The target is a bacterial protein containing a 4'-phosphopantetheinyl transferase domain, and the sequence used here may be just one domain of it. Its binding site combines a helix with neighboring β-strands, offering both side chains to pack against and backbone to pair with.

Target sequence: MQEGSKPHGHRLLEAMREEHAFTSLSHSGGLVAVAGADAAVGIDIEAMRPGRRWAEIARRTWGSTPAGEAEFYEKWTLHEALFKARGEGLEAGTDGWLTAALDVPPGYAGSVVLSVVLSVGDP

The starting design is a 65-residue minibinder: MPPRGVDVVIFMEDTDDPDVVPFRIELLSLDDGRIRRARAARFRVPAEDLVEALREAIRALRRAR

Predicted complex (target, then binder):
Amino acid sequence: MQEGSKPHGHRLLEAMREEHAFTSLSHSGGLVAVAGADAAVGIDIEAMRPGRRWAEIARRTWGSTPAGEAEFYEKWTLHEALFKARGEGLEAGTDGWLTAALDVPPGYAGSVVLSVVLSVGDP
Amino acid sequence: MPPRGVDVVIFMEDTDDPDVVPFRIELLSLDDGRIRRARAARFRVPAEDLVEALREAIRALRRAR
């Protein structure tokens, strides 16, 4: 398990866990992204693949048809990042979360999400 | 008031030299729903040193705030 299927991304995830209460990791097509934060966090990256039935996936997953492939991957990575962080994807909306697109190489898409919880007590 | 943010590491796997990992660490902040304040460091380190390099970068960032 660990030798062939745990590259540098998992080593970095373990190190991020030492410094952050919440972490998330995503791997696609040779690209690796790891996030760490002091609130619930999710990260997702996707290699854009030809032939994927993105319109069908979008309708089934969050109930609308994207304008094109770029919008599909933007929403798909956002959906996956939210699901990883909170157990529900884009269908539950983004209220209570900050979201951002990641700067990733051409041919990839990525999103990161962070819970926005106002603490009125001691941390 | 500590700034809200997320630390993000993004790298492409390198299969040409298993002893040295060229990668990039971006220590990012989310501000106003966007990634606005970025601190980026680029590393080319032996594979055994990359985790320690990340730990040092994270600690330095947190001390600076």
């Amino acid at each position: 398990m660990q030798e062939g299927s745990k590259p540098h991304g998992h080593r970095l995830l373990e190190a991020m866990r030492e410094e952050h209460a919440f972490t998330s990791l995503s791997h696609s097509g040779g690209l690796v992204a790891v996030a760490g934060a002091d609130a619930a966090v999710g990260i997702d990256i996707e290699a854009m693949r030809p032939g994927r039935r993105w319109a069908e996936i979008a309708r089934r997953t969050w109930g609308s048809t994207p304008a094109g492939e770029a919008e599909f991957y933007e929403k798909w990575t956002l959906h996956e990042a939210l699901f990883k962080a909170r157990g529900e994807g884009l269908e539950a909306g983004t209220d209570g979360w900050l979201t951002a697109a990641l700067d990733v190489p051409p041919g990839y898409a990525g999103s990161v999400v962070l819970s926005v919880v106002l603490s009125v007590g001691d941390p | 008031m500590p700034p809200r943010g997320v630390d993000v590491v993004i790298f492409m796997e390198d299969t040409d030299d298993p002893d040295v990992v060229p990668f990039r660490i971006e220590l990012l902040s989310l501000d106003d729903g966007r990634i606005r304040r970025a601190r980026a460091a680029r590393f080319r380190v032996p594979a055994e040193d990359l985790v320690e390099a990340l730990r040092e970068a994270i600690r330095a960032l947190r001390r600076a705030r």

The binder's first strand pairs with the backbone of target V32, V34 and G36. Its helix lies against the target helix, which presents nonpolar L12 and M16 and charged R11, E18 and E19. All structures and effects described here come from computational prediction, with nothing measured in a laboratory. Every substitution is in the binder, and each variant is made from, and compared with, the running best.

## Positions 5 and 50

What does G5Q+L50F do, adding bulk to an early loop and to the binder helix? It is predicted to be neutral, so the starting design remains the running best. Binder F50 rests against target H8 and L12 just as leucine does, and Q5, like glycine, only grazes the target. Binder R4 gains hydrogen bonds to the backbone of target S115, V116 and V117, with no evident benefit.

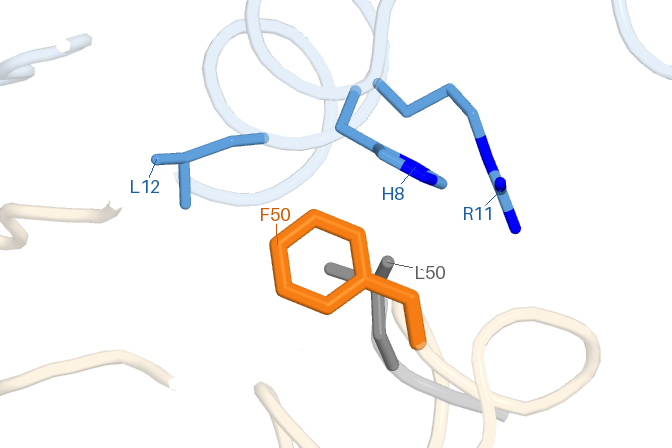
L50F is shown near target H8, R11 and L12, with the old side chain in gray, the new one in orange and target residues in blue. Here and below, any dashes link polar atoms that lie close in one sampled model; the text counts only contacts that most of the models share.

## Positions 21, 47 and 55

How does V21I+A47D+R55Q fare? It ranks about level with the running best and is set aside. Binder I21 makes fuller contact with target H8 than valine does, while D47 adds a hydrogen bond to H8 and a salt bridge with target R11. However, binder Q55 trades arginine's salt bridge with target E18 for a hydrogen bond, also touching target A15. Gains and losses may cancel.

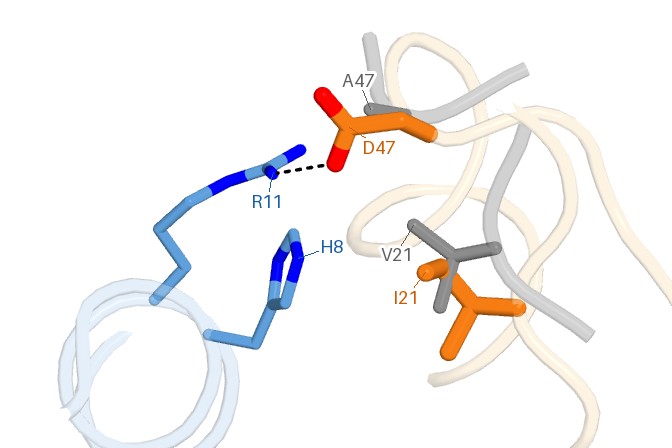
A47D and V21I are shown with target H8 and R11.

## Positions 11 and 47

Does F11Y+A47L change the picture? The pair is computed to make little difference and is not kept. Binder Y11 retains contact with target L12 and V32 and hydrogen-bonds to the backbone of target G9, but no longer packs against target H8. Binder L47 meets H8 instead, giving up alanine's backbone hydrogen bond to target R11. The contacts seem redistributed more than improved.

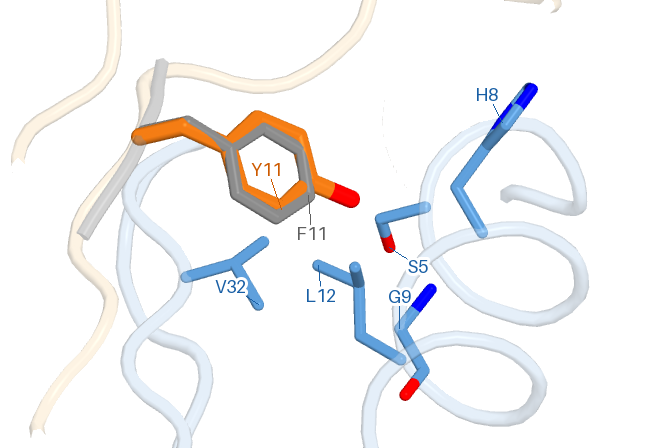
F11Y is shown among target S5, H8, G9, L12 and V32.

## Positions 47 and 54

What comes of the aromatic rings in A47F+L54F? The predicted effect is neutral, and the running best stands. Binder F47 also exchanges the hydrogen bond to target R11 for contact with target H8. In the binder helix, F54 covers target L12 and M16 as leucine does and extends to A15. This nonpolar patch apparently accommodates a ring without needing one.

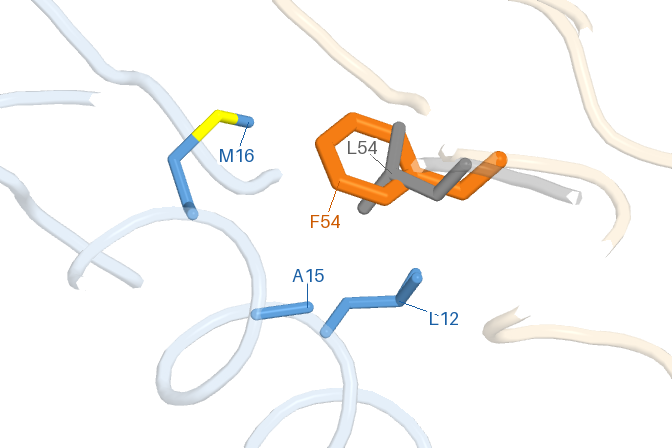
L54F is shown against target L12, A15 and M16.

## Positions 13, 21 and 58

Is E13A+V21N+I58L any different? It ranks much the same and is dropped. Binder A13 keeps the backbone hydrogen bond to target G30, which needs no particular side chain, and touches target S5 in place of V32. Binder N21 loses valine's faint contact with target H8, while L58 settles more closely on target M16 and E19 than isoleucine does.

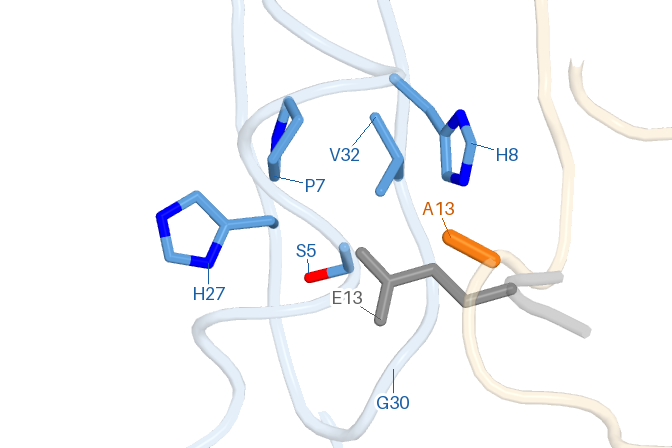
E13A is shown with target residues including S5, H8, G30 and V32.

## Positions 7, 33 and 55

What happens with D7H+G33V+R55M? The combination is predicted to be neutral and is not carried forward. In the first strand, binder H7 preserves aspartate's hydrogen bonds to target H20 and G36, though not its contact with M16. Binder V33, like glycine, only brushes target L98. Binder M55 replaces the salt bridge to target E18 with packing against A15, M16 and E19, which may compensate.

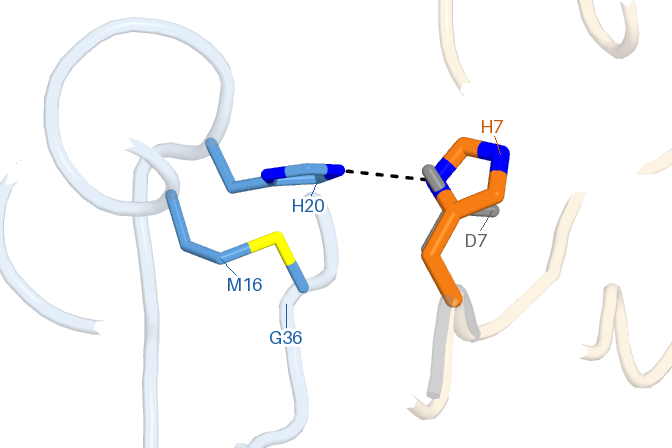
D7H is shown with target M16, H20 and G36.

## Positions 4 and 11

How does the complex respond to R4P+F11K? It is computed to be about as stable as before, leaving the running best unchanged. Binder position 4 has no lasting target contact as either residue. Binder K11 loses phenylalanine's contacts with target G9 and L12 but keeps those with H8 and V32, along with the backbone pairing. That pairing and lysine's long hydrocarbon stem may be enough here.

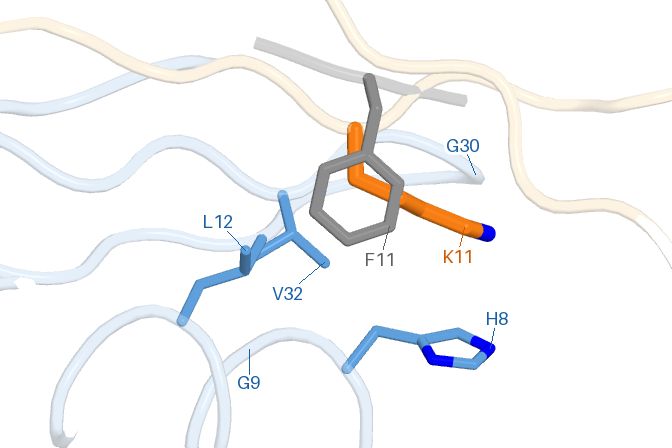
F11K is shown near target H8, G9, L12, G30 and V32.

## Positions 3 and 51

What about the negative charges introduced by P3D+V51E? This variant is predicted to bind more tightly and becomes the running best. Where binder V51 simply leans on target R11, E51 keeps that contact, adds a salt bridge to it and reaches target A15. Nearby, binder L50 gains contact with R11, and L54 with A15. Binder position 3 stays clear of the target, so the new charge pair is the likelier cause, although the substitutions are not tested separately.

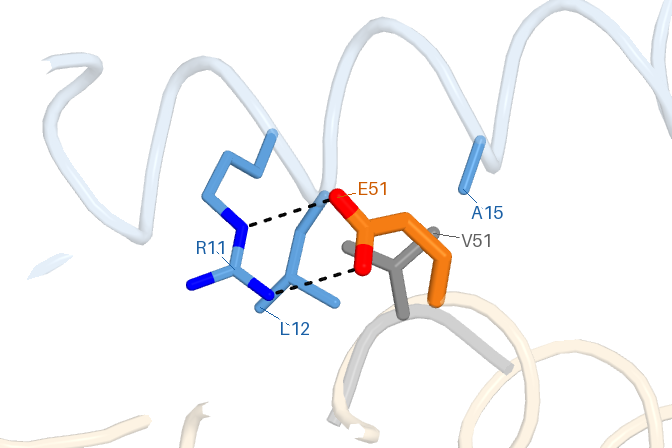
V51E is shown with target R11, L12 and A15.

## Positions 12, 35 and 40

Where does M12Q+I35L+A40S land? It is computed to be favorable, and all three substitutions are carried forward. Binder Q12 keeps methionine's contact with target L31, loses that with G30 and forms a hydrogen bond to target Y108. In the third strand, binder L35 retains target L98 and A100 and exchanges T99 for the more hydrophobic L114. Binder position 40 makes no sustained contact before or after. The new hydrogen bond, the altered packing or both could be responsible.

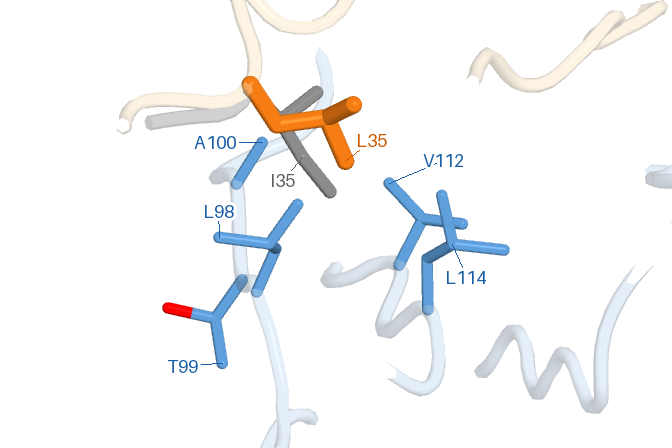
I35L is shown with target L98, T99, A100, V112 and L114.

## Positions 7 and 34

What follows from D7V+R34H? The variant ranks higher and takes over as the running best, with a shifted pose. Binder D7 had touched target M16 and hydrogen-bonded to H20 and G36, whereas V7 lies against target L114. Binder V8 leaves target I43 and steps into the vacated place, contacting M16 and H20 and pairing with G36. The first strand thus appears to slide by one residue.

Because side chains alternate faces along a strand, such a slide changes what each one meets. Here it puts valine against target M16, plausibly a better partner than aspartate. Binder position 34 holds no stable target contact as either residue, though an indirect role remains possible.

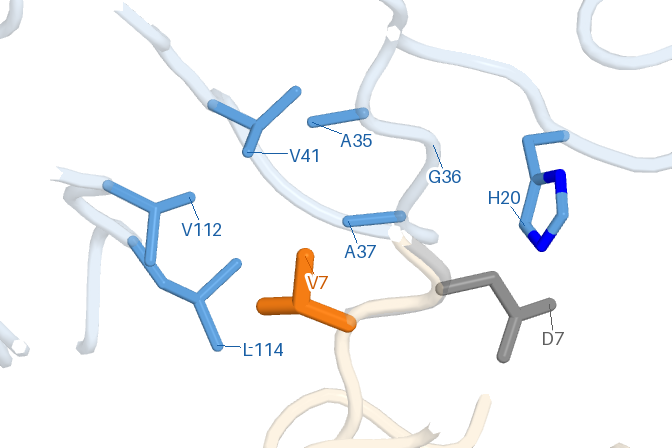
D7V is shown with target residues including H20, G36, V41 and L114.

## Positions 16 and 30

Does D16P+L30R move the design? Its predicted effect is neutral, and neither substitution is retained from this variant. Binder P16 makes only a glancing contact with target G4, where aspartate makes none. In the second strand, binder R30 rests on target L98 as leucine does, probably using the nonpolar part of its side chain.

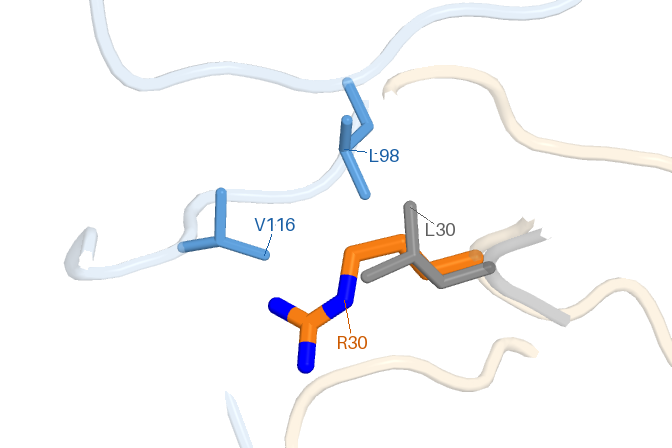
L30R is shown with target L98 and V116.

## Positions 21 and 51

What is the effect of V21S+E51Q? It is predicted to destabilize the complex greatly and is discarded. Binder S21 loses the packing that valine now has against target H8. Binder Q51 is shaped like glutamate but uncharged, so it touches target A15 and forms no salt bridge with R11. Binder L50, L54 and I58 also lose contacts with target H8, L12 and M16, respectively.

Together with the earlier gain from the variant containing V51E, this suggests that the charge pair helps position the helix. Serine may share the blame, since the neutral variant containing V21N came before the pose shifted.

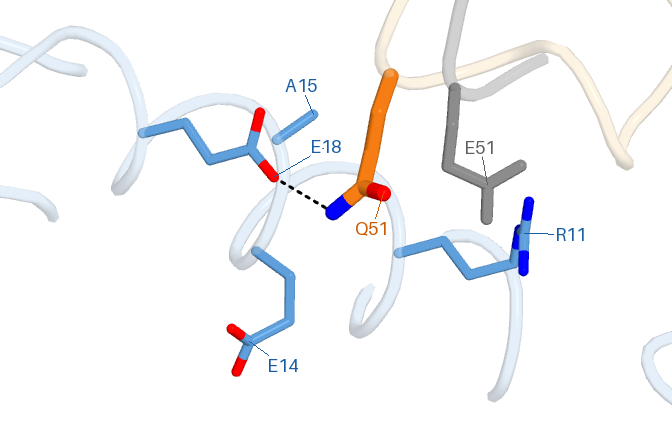
E51Q is shown with target R11, E14, A15 and E18.

## Positions 3 and 50

How does D3A+L50K turn out? The pair is predicted to be deleterious, so the running best is unchanged. By now the backbone of binder D3 hydrogen-bonds to target D38, and A3 loses that link. Binder L50 packs against target H8 and R11, whereas K50 only skims H8. Since phenylalanine was tolerated here, the position may prefer a nonpolar side chain, and lysine could be repelled by R11. Either substitution could contribute to the decline.

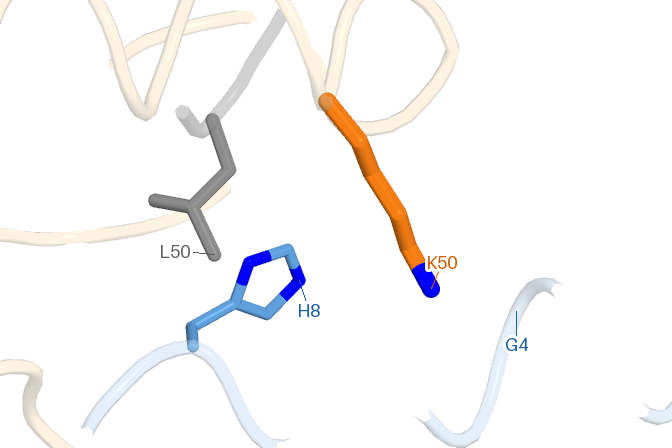
L50K is shown near target G4 and H8, with the old binder laid onto the new pose.

## Positions 8, 30 and 33

What does V8F+L30R+G33P bring? It is predicted to be beneficial and becomes the running best. Binder F8 keeps valine's contacts with target M16 and H20 and its pairing with G36, presenting a broader surface. Binder R30 now reaches target V116 as well as L98. Where glycine only grazes L98, binder P33 makes a backbone hydrogen bond with target T99, and neighboring binder H34 bonds to both the backbone and side chain of T99. Binder L35 loses contact with target A100.

Proline may stiffen the loop in a shape suited to this pairing. L30R belonged to a neutral variant earlier, which points toward the other substitutions without isolating either.

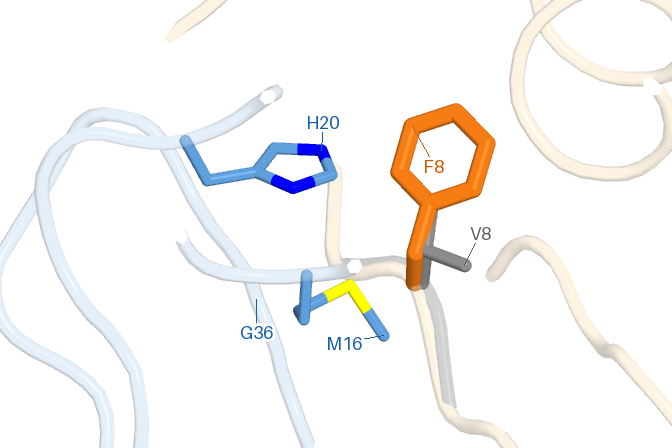
V8F is shown with target M16, H20 and G36.

## Positions 10 and 54

What happens when I10V+L54V shortens two nonpolar side chains? The variant ranks about the same and is not adopted. Binder V10 preserves isoleucine's contacts with target L12 and M16 and its backbone pairing with V34. Binder V54 keeps target A15 but loses L12, which binder L50 picks up, perhaps making good the loss.

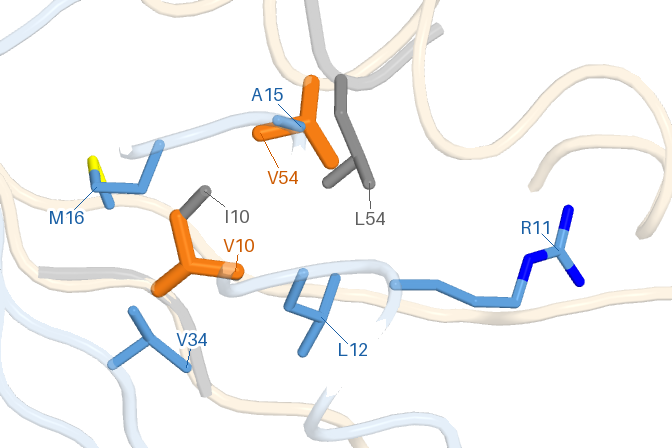
I10V and L54V are shown with target R11, L12, A15, M16 and V34.

## Positions 14, 39 and 56

Does removing charges with D14P+R39A+E56A matter? The change is computed to be neutral, and the running best stays. Binder D14 only brushes target G30, and P14 makes no lasting contact. Binder positions 39 and 56 do not engage the target before or after, which probably explains the indifference.

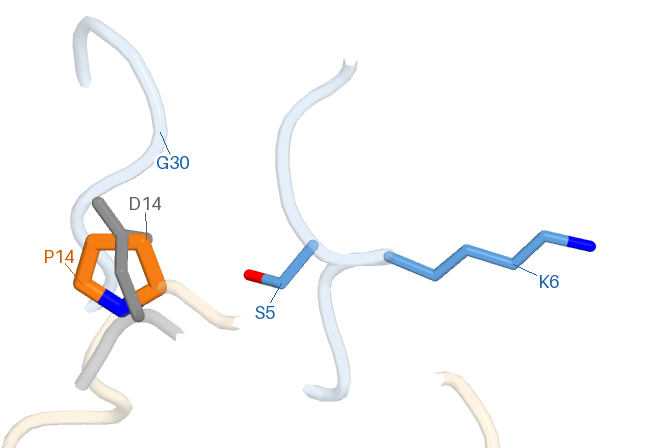
D14P is shown near target S5, K6 and G30.

## The resulting design

The best design overall carries P3D+D7V+V8F+M12Q+L30R+G33P+R34H+I35L+A40S+V51E. It ranks far higher than the starting design, and its interface is predicted with confidence.

Its sequence is: MPDRGVVFVIFQEDTDDPDVVPFRIELLSRDDPHLRRARSARFRVPAEDLEEALREAIRALRRAR

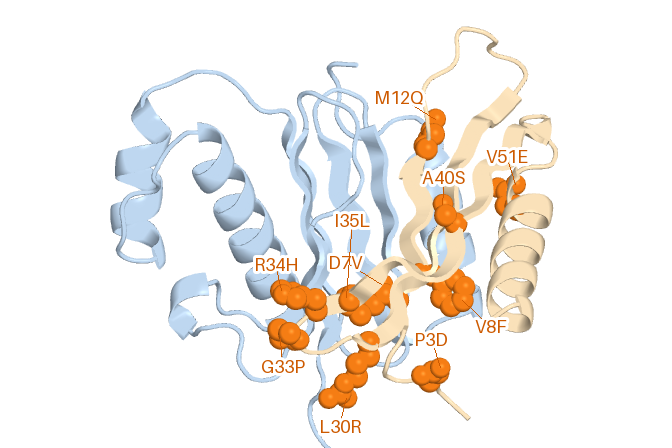
The whole final complex is shown with the target in pale blue, the binder in pale orange and the side chains that differ from the start as orange spheres.

## What this target wants

The predictions favor a binder that pairs with the target's backbone in two places. In the first strand, binder F8, I10 and Q12 pair with target G36, V34 and V32, with nonpolar side chains at 8 and 10 covering target M16 and L12. On the opposite face, hydrophobic binder V7, V9 and F11 meet target V41, I43, L102, V104 and L114. The second pairing joins binder P33, H34 and L35 to target T99, with leucine resting against target L98 and L114.

Along the binder helix, the predictions favor nonpolar residues at 50, 54 and 58, with some latitude in size at 50 and 54, and glutamate at 51 opposite target R11. Binder R55, R62 and R37 complement target E18, E19 and D103, although the salt bridge from 55 appeared replaceable in the earlier pose.

The changes to avoid are removing the charge at binder 51 together with the packing at 21, and placing lysine at 50 together with alanine at 3. Extra bulk alone, or changes at positions that do not reach the target, are expected to offer little.